User: The target is a glyoxalase-like domain-containing protein.

Target sequence: MARHDIEILHVDDDHGSLVDAVAVLASEGGGWMNVEPGVDDEHRVEPPGMFTWFTARGPKVPVGTFVPGSEREPASVGLSHGAGRDAGERLADAGVVAPADWAARQDHPKRGMVWEVHPQRVDAEAVVRLLLEGTIVLATVPTTGGWVATVHRPRR

Starting minibinder sequence: MSEEKKKLFEAAFKISKIGLKAGYPPVVLYMVLAKAVLTPGVKEEEERLAKVFQKAEREVEEEMQ

Predicted structure:
């Protein structure tokens, strides 16, 4: 049975701690990270991400995700969102563009977006920028600024 | 539906529960399962996997309460 330590990171204008967390996950090849934008309590969904797949349009509060790769598996960058089929256009209009070397593997109005990234080519800053900006752009409720991230690391 | 395919959907359900209980990101978990289980272009299989995954999410929620 795999066990994970969970670290909570609060992110604002300085996202260096999140970049560091992604780099560590990518280097170790295990665990994962989720991030969501801050919203007022009236818009908060708990637990984050779990119930959002069953809504007709996906989560109003988007969830960004990084799963590191390994020698056998690519890394994954994901956005769960409730923005519907216009999500890609919204990202493009806002200037939020995934790096060209990421392979788009899923883009579905309800199931969200996933890119795969070569595990040896993970650019932590690019991942963090995509997740932070993407979760703001795809939100269908007002965001308050800032983000909360949960970093899951395998116990040794 | 073939017996082989039935076994794949049964495995997808079990894996969905395991991943979701661990807190694995649903958006990535679903994609990995879809790549492993679905025949491209078969809408009925897509709908079935979605229902399987939804059932797994509901059961995990109930078990974690």
């Amino acid at each position: 049975m795999a066990r994970h330590d969970i670290e909570i990171l609060h992110v604002d204008d300085d996202h260096g701690s999140l970049v560091d967390a992604v780099a560590v996950l990518a280097s170790e090849g295990g665990g994962w990270m989720n991030v969501e934008p801050g919203v007022d309590d009236e818009h908060r969904v708990e637990p984050p991400g779990m119930f959002t797949w069953f809504t007709a349009r996906g989560p109003k509060v988007p969830v960004g995700t990084f799963v590191p790769g390994s020698e056998r598996e690519p890394a994954s960058v994901g956005l769960s969102h409730g923005a519907g089929r216009d999500a890609g256009e919204r990202l493009a209009d806002a200037g939020v563009v995934a790096p060209a070397d990421w392979a788009a593997r899923q883009d579905h109005p309800k199931r969200g977006m996933v890119w795969e990234v070569h595990p040896q080519r993970v650019d932590a800053e690019a991942v963090v920028r995509l997740l932070l900006e993407g979760t703001i752009v795809l939100a269908t409720v007002p965001t308050t600024g800032g983000w909360v991230a949960t970093v899951h690391r395998p116990r040794r | 539906m073939s017996e082989e395919k039935k076994k794949l959907f049964e495995a997808a359900f079990k894996i969905s529960k395991i991943g979701l209980k661990a807190g694995y990101p649903p958006v990535v978990l679903y994609m990995v399962l879809a790549k492993a289980v679905l025949t491209p272009g078969v809408k009925e299989e897509e709908e079935r996997l979605a229902k399987v995954f939804q059932k797994a999410e509901r059961e995990v929620e109930e078990e974690m309460q």

Model: All structures and binding outcomes here are computed predictions, with no measurements behind them.

User: Binder Gly23, in the loop between helices 1 and 2, hydrogen-bonds through its backbone to target Trp32. What verdict would you give Gly23→Phe?

Model: Strongly unfavourable; predicted binding goes far down. The variant has no reliable bound pose. The loop may need a backbone shape that glycine adopts easily, or may lack room for a ring. The starting design remains the reference, the best so far.

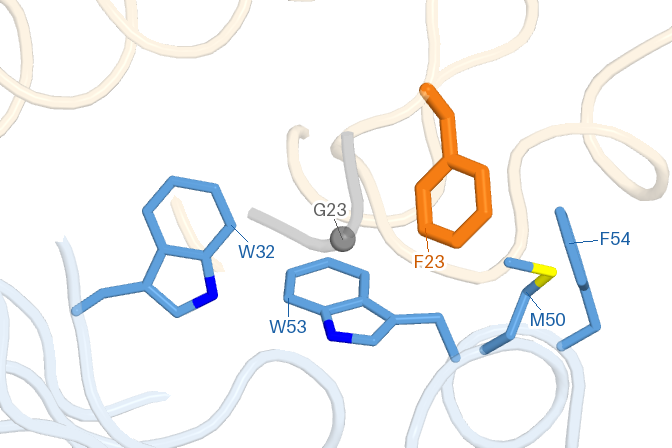
Gly23→Phe overlaid on the reference pose, with the old residue gray, the new one orange, and target Trp32, Met50, Trp53 and Phe54 blue. Each close-up shows one of several predicted models, with close polar atoms joined by dashes; the text follows the consensus of the predictions, so the two can differ.

User: Binder Phe53, in helix 3, rests against target Trp53. What is the expected affinity change for Phe53→Tyr?

Model: None to speak of in the prediction, so the reference stays. The tyrosine finds no lasting partner, and binder Tyr30, Gln54 and Glu61 lose contacts with the target's aromatic rings. The contacts don't explain why this costs so little.

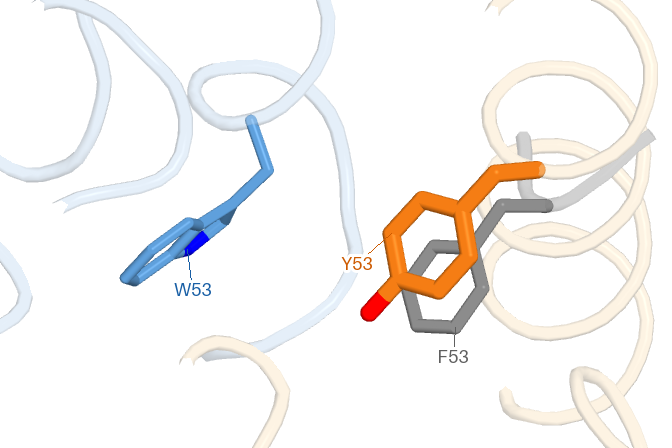
Phe53→Tyr beside target Trp53.

User: Binder Glu61, late in helix 3, lies against target Phe51. Would Glu61→Arg bind any differently from the reference?

Model: Yes, it is predicted to bind more strongly, and it becomes the reference. Arg61 still meets target Phe51, while binder Glu57 gains a salt bridge to target Arg111 and some packing against target Trp53 and Phe54 is lost. The benefit may be indirect, through that bridge.

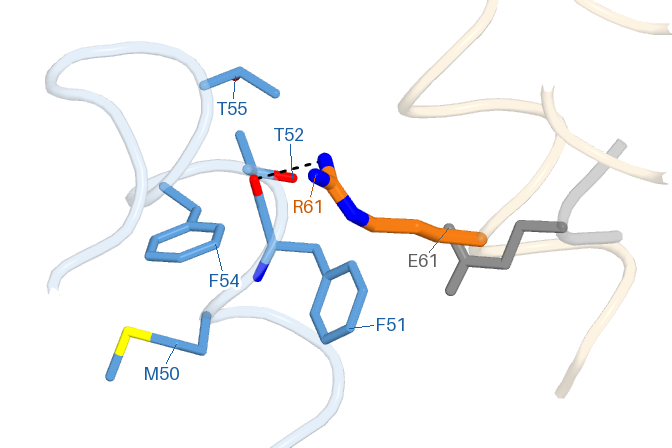
Glu61→Arg near target Phe51, Phe54 and Thr55.

User: Binder Val27, in helix 2, sits against target Gly78 and Gly112, and Glu57 makes that bridge. Would Val27→Asn + Glu57→Thr be preferred over the reference?

Model: No, the reference is predicted to bind better. Asn27 touches target Trp53 and Val114 and hydrogen-bonds to Ser80 and the Met113 backbone. Thr57 meets target Phe51, but the salt bridge is gone. That loss, or the cost of stripping water from an amide, may outweigh the new bonds.

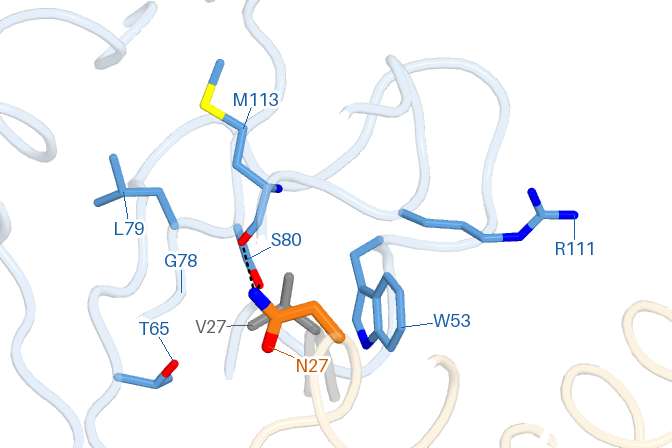
Val27→Asn among target Trp53, Gly78, Ser80 and Met113.

User: The binder's loop residue Tyr24 leans on target Trp32 and Val67, and Arg61 on target Phe51. Determine whether binding rises after Tyr24→Gly + Arg61→Ser.

Model: No, predicted binding falls steeply, and no dependable pose emerges. Glycine plausibly removes hydrophobic packing and loosens the loop, though its effect cannot be separated from the serine's.

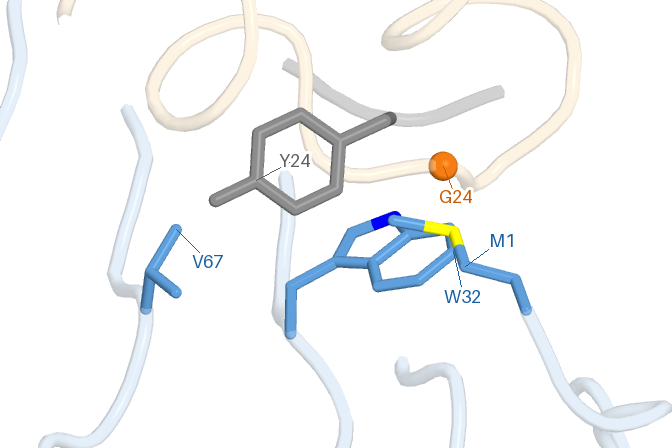
Tyr24→Gly overlaid on the reference pose, with target Met1, Trp32 and Val67.

User: Binder Phe53 now only grazes target Arg111, while Arg61 touches target Phe51. What is your verdict on Phe53→Tyr + Arg61→Gln?

Model: Unfavourable; modelled binding goes down. Tyr53 holds no stable contact, and Gln61 just brushes target Phe51. Target Arg111 gains a hydrogen bond from binder Tyr30 but loses its bridge to binder Glu57, which may be a poor exchange.

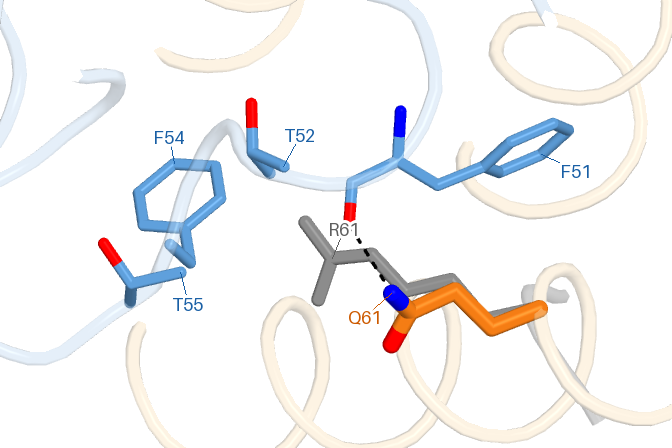
Arg61→Gln near target Phe51, Thr52, Phe54 and Thr55.

User: Binder Met31, in helix 2, contacts target Val114 and Glu116, and Arg61 still meets target Phe51. What affinity change is expected for Met31→Asp + Arg61→Glu?

Model: A predicted decrease. Asp31 touches target Val114 and forms a salt bridge with Arg105, but sits close to the target's negative Glu116. Binder Glu61 has no steady partner, and the Glu57 bridge disappears again. Charge repulsion and the missing bridge could both contribute.

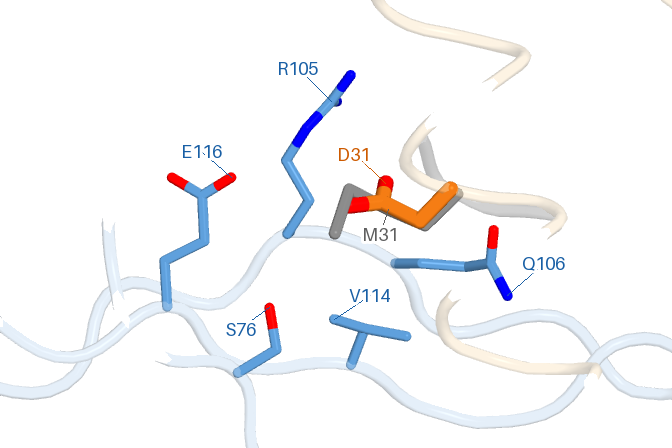
Met31→Asp among target Arg105, Val114 and Glu116.

User: Binder Ala50 and Arg58, both in helix 3, make no lasting target contact. Would Ala50→Ser + Arg58→Asn bind any differently?

Model: Yes, more strongly by prediction, and both mutations enter the reference. Ser50 hydrogen-bonds to target Arg111 through backbone and side chain, while Asn58 stays unengaged. Binder Gln54 gains a hydrogen bond to target Lys110, and binder Pro26 and Arg61 meet target Trp53 and Phe54, respectively. The small hydroxyl is the likelier contributor, but neither mutation is tested alone.

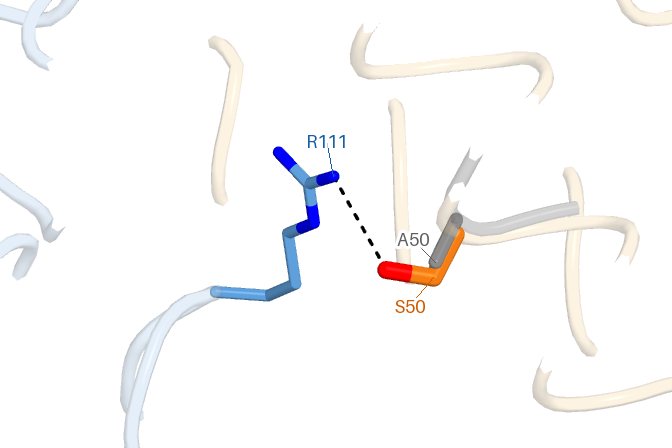
Ala50→Ser beside target Arg111.

User: Binder Arg61 now lies against target Phe54 and hydrogen-bonds to its backbone. Would Arg61→Glu be preferred over the reference?

Model: No; neither is predicted to bind better, so arginine stays. Glu61 settles against target Phe51 instead. Arginine's earlier advantage seems to depend on context, perhaps fading once binder Ser50 also holds target Arg111.

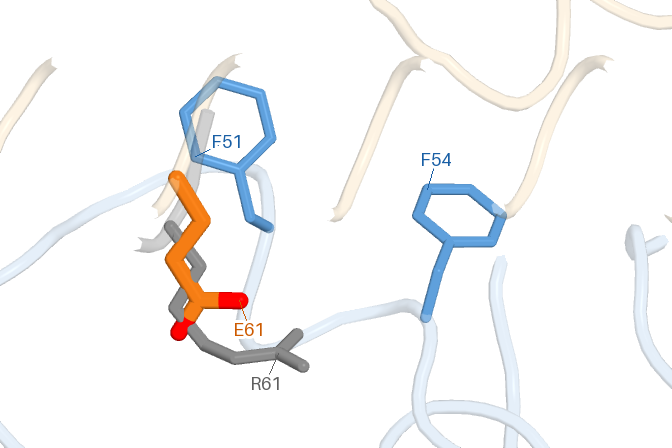
Arg61→Glu with target Phe51 and Phe54.

User: Binder Tyr24 contacts target Trp32 and Val67, and Glu57 pairs with target Arg111. Determine whether binding rises after Tyr24→Gln + Glu57→Lys.

Model: No, computed binding falls sharply, leaving no trustworthy pose. Glutamine removes a ring from a hydrophobic patch, and lysine puts a positive charge where an acid faced arginine. Either could be responsible.

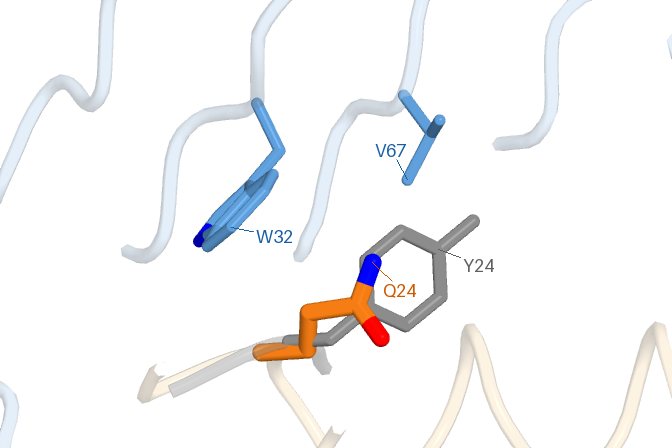
Tyr24→Gln overlaid on the reference pose, with target Trp32 and Val67.

User: With binder Arg61 touching target Phe54 and bonding to its backbone, what verdict would you give Arg61→Val?

Model: Neutral; predicted binding is flat, and the reference is unchanged. Valine gives up the hydrogen bond and rests on target Phe51. This aromatic edge apparently accepts quite different side chains in the present background.

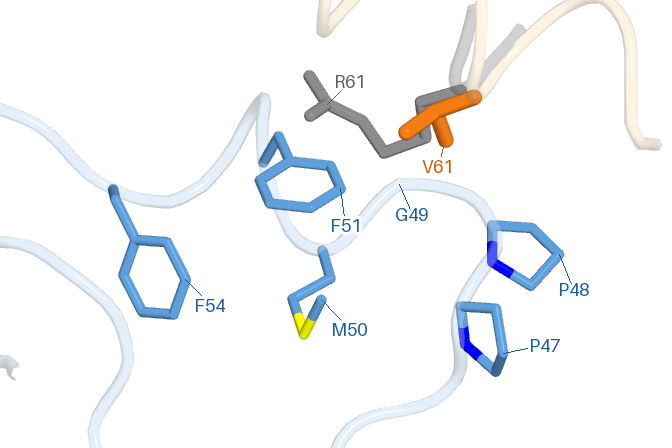
Arg61→Val near target Met50, Phe51 and Phe54.

User: Binder Met31 now touches target Arg105, Gln106, Val114 and Glu116, with a backbone hydrogen bond to Gln106. What is the expected affinity change for Met31→Asn?

Model: An increase is predicted, making this the reference. Asn31 keeps the backbone bond and the Val114 contact, and adds a hydrogen bond to target Glu116. A neutral amide can donate to that carboxylate, whereas the similarly sized aspartate would repel it, which probably explains why asparagine suits this spot.

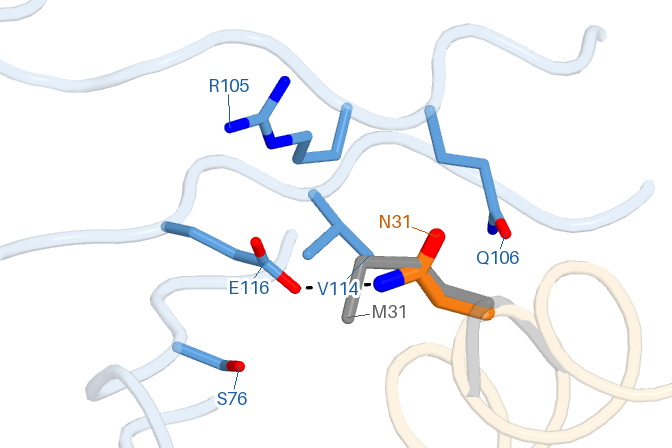
Met31→Asn among target Gln106, Val114 and Glu116.

User: Binder Ser16 in helix 1 and Val32 in helix 2 have no steady target partners. Would Ser16→Ala + Val32→His change binding?

Model: Yes, modelled binding is stronger, and both are carried forward. Ala16 stays out of contact, His32 only skims target Glu73 and Ser76, and binder Gly23 loses its bond to target Trp32. These contacts don't explain the gain. Alanine might stabilise its helix, but the credit cannot be assigned.

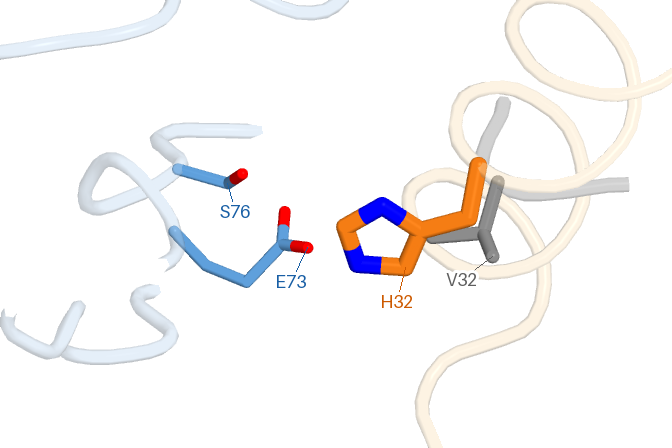
Val32→His beside target Glu73 and Ser76.

User: Binder Tyr24 and Pro25 both nestle against target Trp32 and Val67, and the proline also reaches Thr65. Would Tyr24→Phe + Pro25→Arg be preferred?

Model: No, the reference is predicted to bind far better, and the variant cannot be placed with confidence. Phenylalanine keeps the ring, so replacing a compact, rigid proline with a long, charged residue is the likelier problem. The lost hydroxyl may matter too.

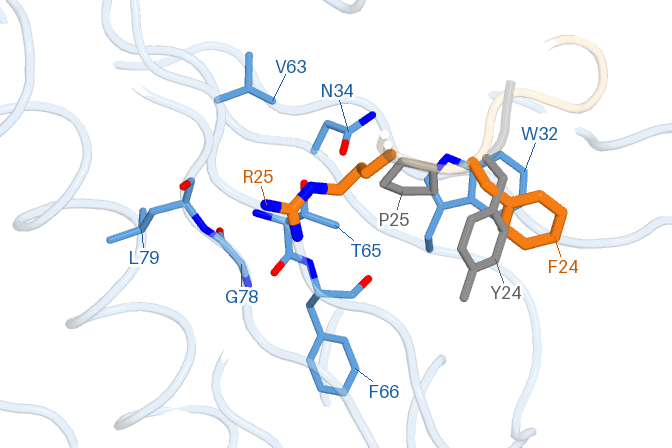
Tyr24→Phe + Pro25→Arg overlaid on the reference pose, with target Trp32, Asn34 and Thr65.

User: Binder Val28, in helix 2, fits against target Val67 and Ser76, and Arg61 against target Phe54. Determine whether binding rises after Val28→Ser + Arg61→Leu.

Model: No, predicted binding falls a long way, with no convincing pose. Since position 61 tolerates valine and glutamate in an earlier background, suspicion falls on serine weakening the hydrophobic contact with the target's strands, though it is not tested separately.

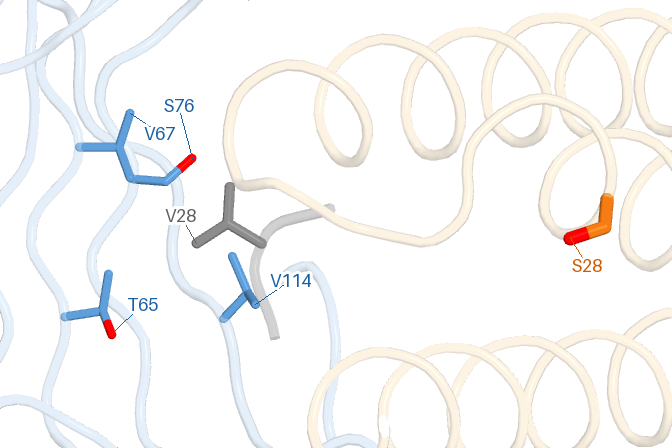
Val28→Ser overlaid on the reference pose, with target Thr65, Val67, Ser76 and Val114.

User: Binder Ser50 hydrogen-bonds to target Arg111, while Glu57 bridges to that arginine and touches target Trp53 and Phe54. What is your verdict on Ser50→Gln + Glu57→Val?

Model: Very unfavourable; computed binding drops greatly. Gln50 keeps a side-chain bond to Arg111 but not the backbone one, and Val57 retains only target Trp53. Binder Phe53 leaves Arg111, and binder Val27 and Asn31 lose their backbone bonds to target Gln106. A looser hold on the arginine may unsettle helix 2 as well.

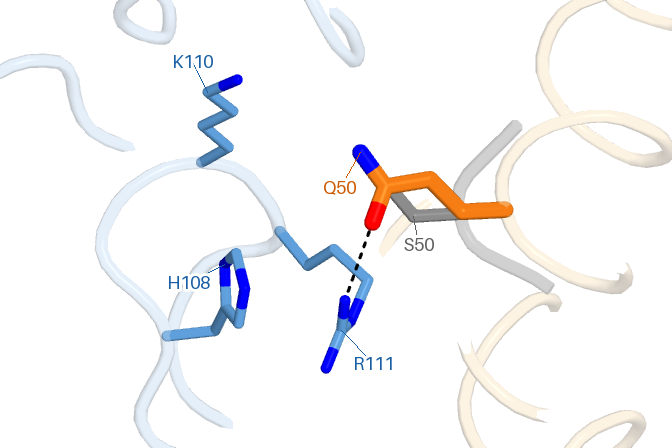
Ser50→Gln near target His108, Lys110 and Arg111.

User: In the reference, binder Phe53 lies against target Arg111. What affinity change is expected for Phe53→Leu?

Model: A large predicted decrease. Leucine contacts target Phe54 instead. Binder Ser50 loses its backbone bond to target Arg111, and binder Val27 and Asn31 lose theirs to target Gln106. New hydrogen bonds from binder Gly23 to target Trp32 and binder Glu57 to the target Trp53 backbone don't compensate. A flat ring probably supports the arginine better, which also fits the earlier tolerance of tyrosine.

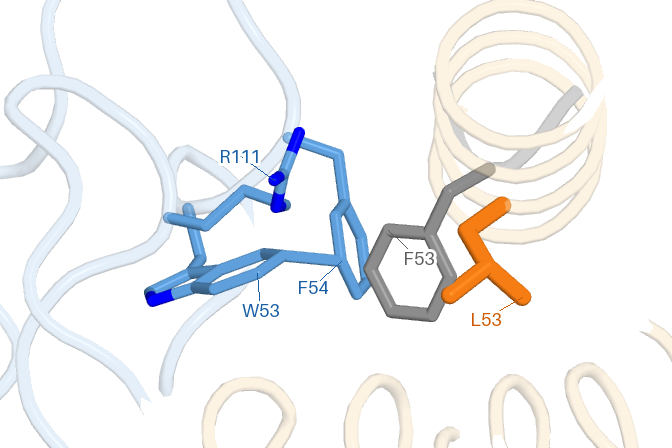
Phe53→Leu among target Trp53, Phe54 and Arg111.

User: Binder Lys35, in helix 2, forms a salt bridge with target Glu116, while Val60 in helix 3 has no regular target contact. Would Lys35→Met + Val60→Ala bind any differently?

Model: Yes, it is predicted to bind much more weakly, so neither is kept. Met35 hardly reaches Glu116, and Ala60 remains out of contact. Losing the charge pair is a likely cause, although alanine could also weaken the binder's own packing.

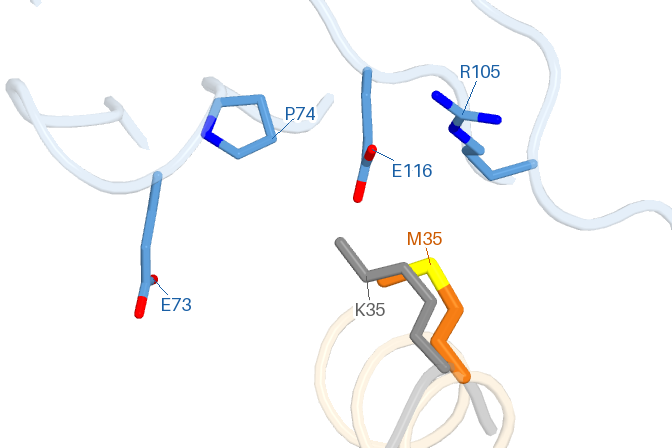
Lys35→Met near target Glu73, Pro74, Arg105 and Glu116.

User: Which design comes out best, and what does this target want from a binder?

Model: The best carries Ser16→Ala + Met31→Asn + Val32→His + Ala50→Ser + Arg58→Asn + Glu61→Arg. It has a confidently modelled interface and is predicted to bind far better than the start.

Final sequence: MSEEKKKLFEAAFKIAKIGLKAGYPPVVLYNHLAKAVLTPGVKEEEERLSKVFQKAENEVREEMQ

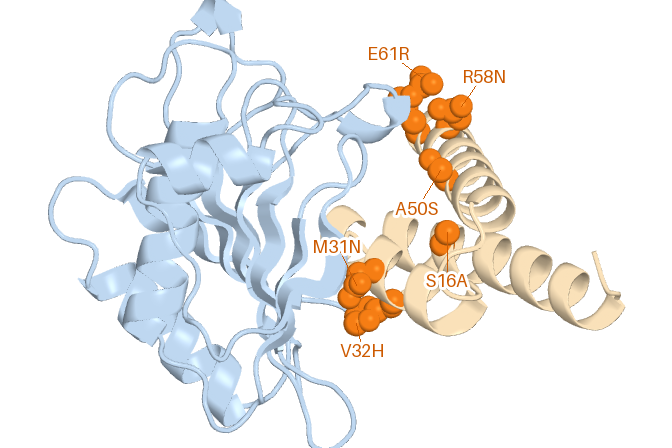
The whole final complex, with the target pale blue, the binder pale orange and side chains that differ from the start as orange spheres.

The predictions favour a snug, largely hydrophobic fit against the target's strands. Binder Tyr24 and Pro25 cover target Trp32 and Val67, with glycine before them at 23. Binder Val27 sits on target Gly78 and Gly112, and binder Val28 on target Val67 and Ser76.

Beside that patch, they favour complementary polar groups. Target Glu116 takes a neutral hydrogen-bond donor at binder position 31 and a positive charge at 35, while target Gln106 bonds to the backbone of helix 2. Target Arg111 is best served by a small hydroxyl at binder position 50, an aromatic ring at 53 and an acid at 57. Position 61 appears permissive once those are present.

Single mutations argue against phenylalanine at binder position 23 and leucine at 53. Paired mutations, where blame is less certain, argue against losing the ring at 24 or the proline at 25, polar residues at 27 or 28, an acid at 31, a longer side chain at 50, and giving up the positive charge at 35 or the negative charge at 57.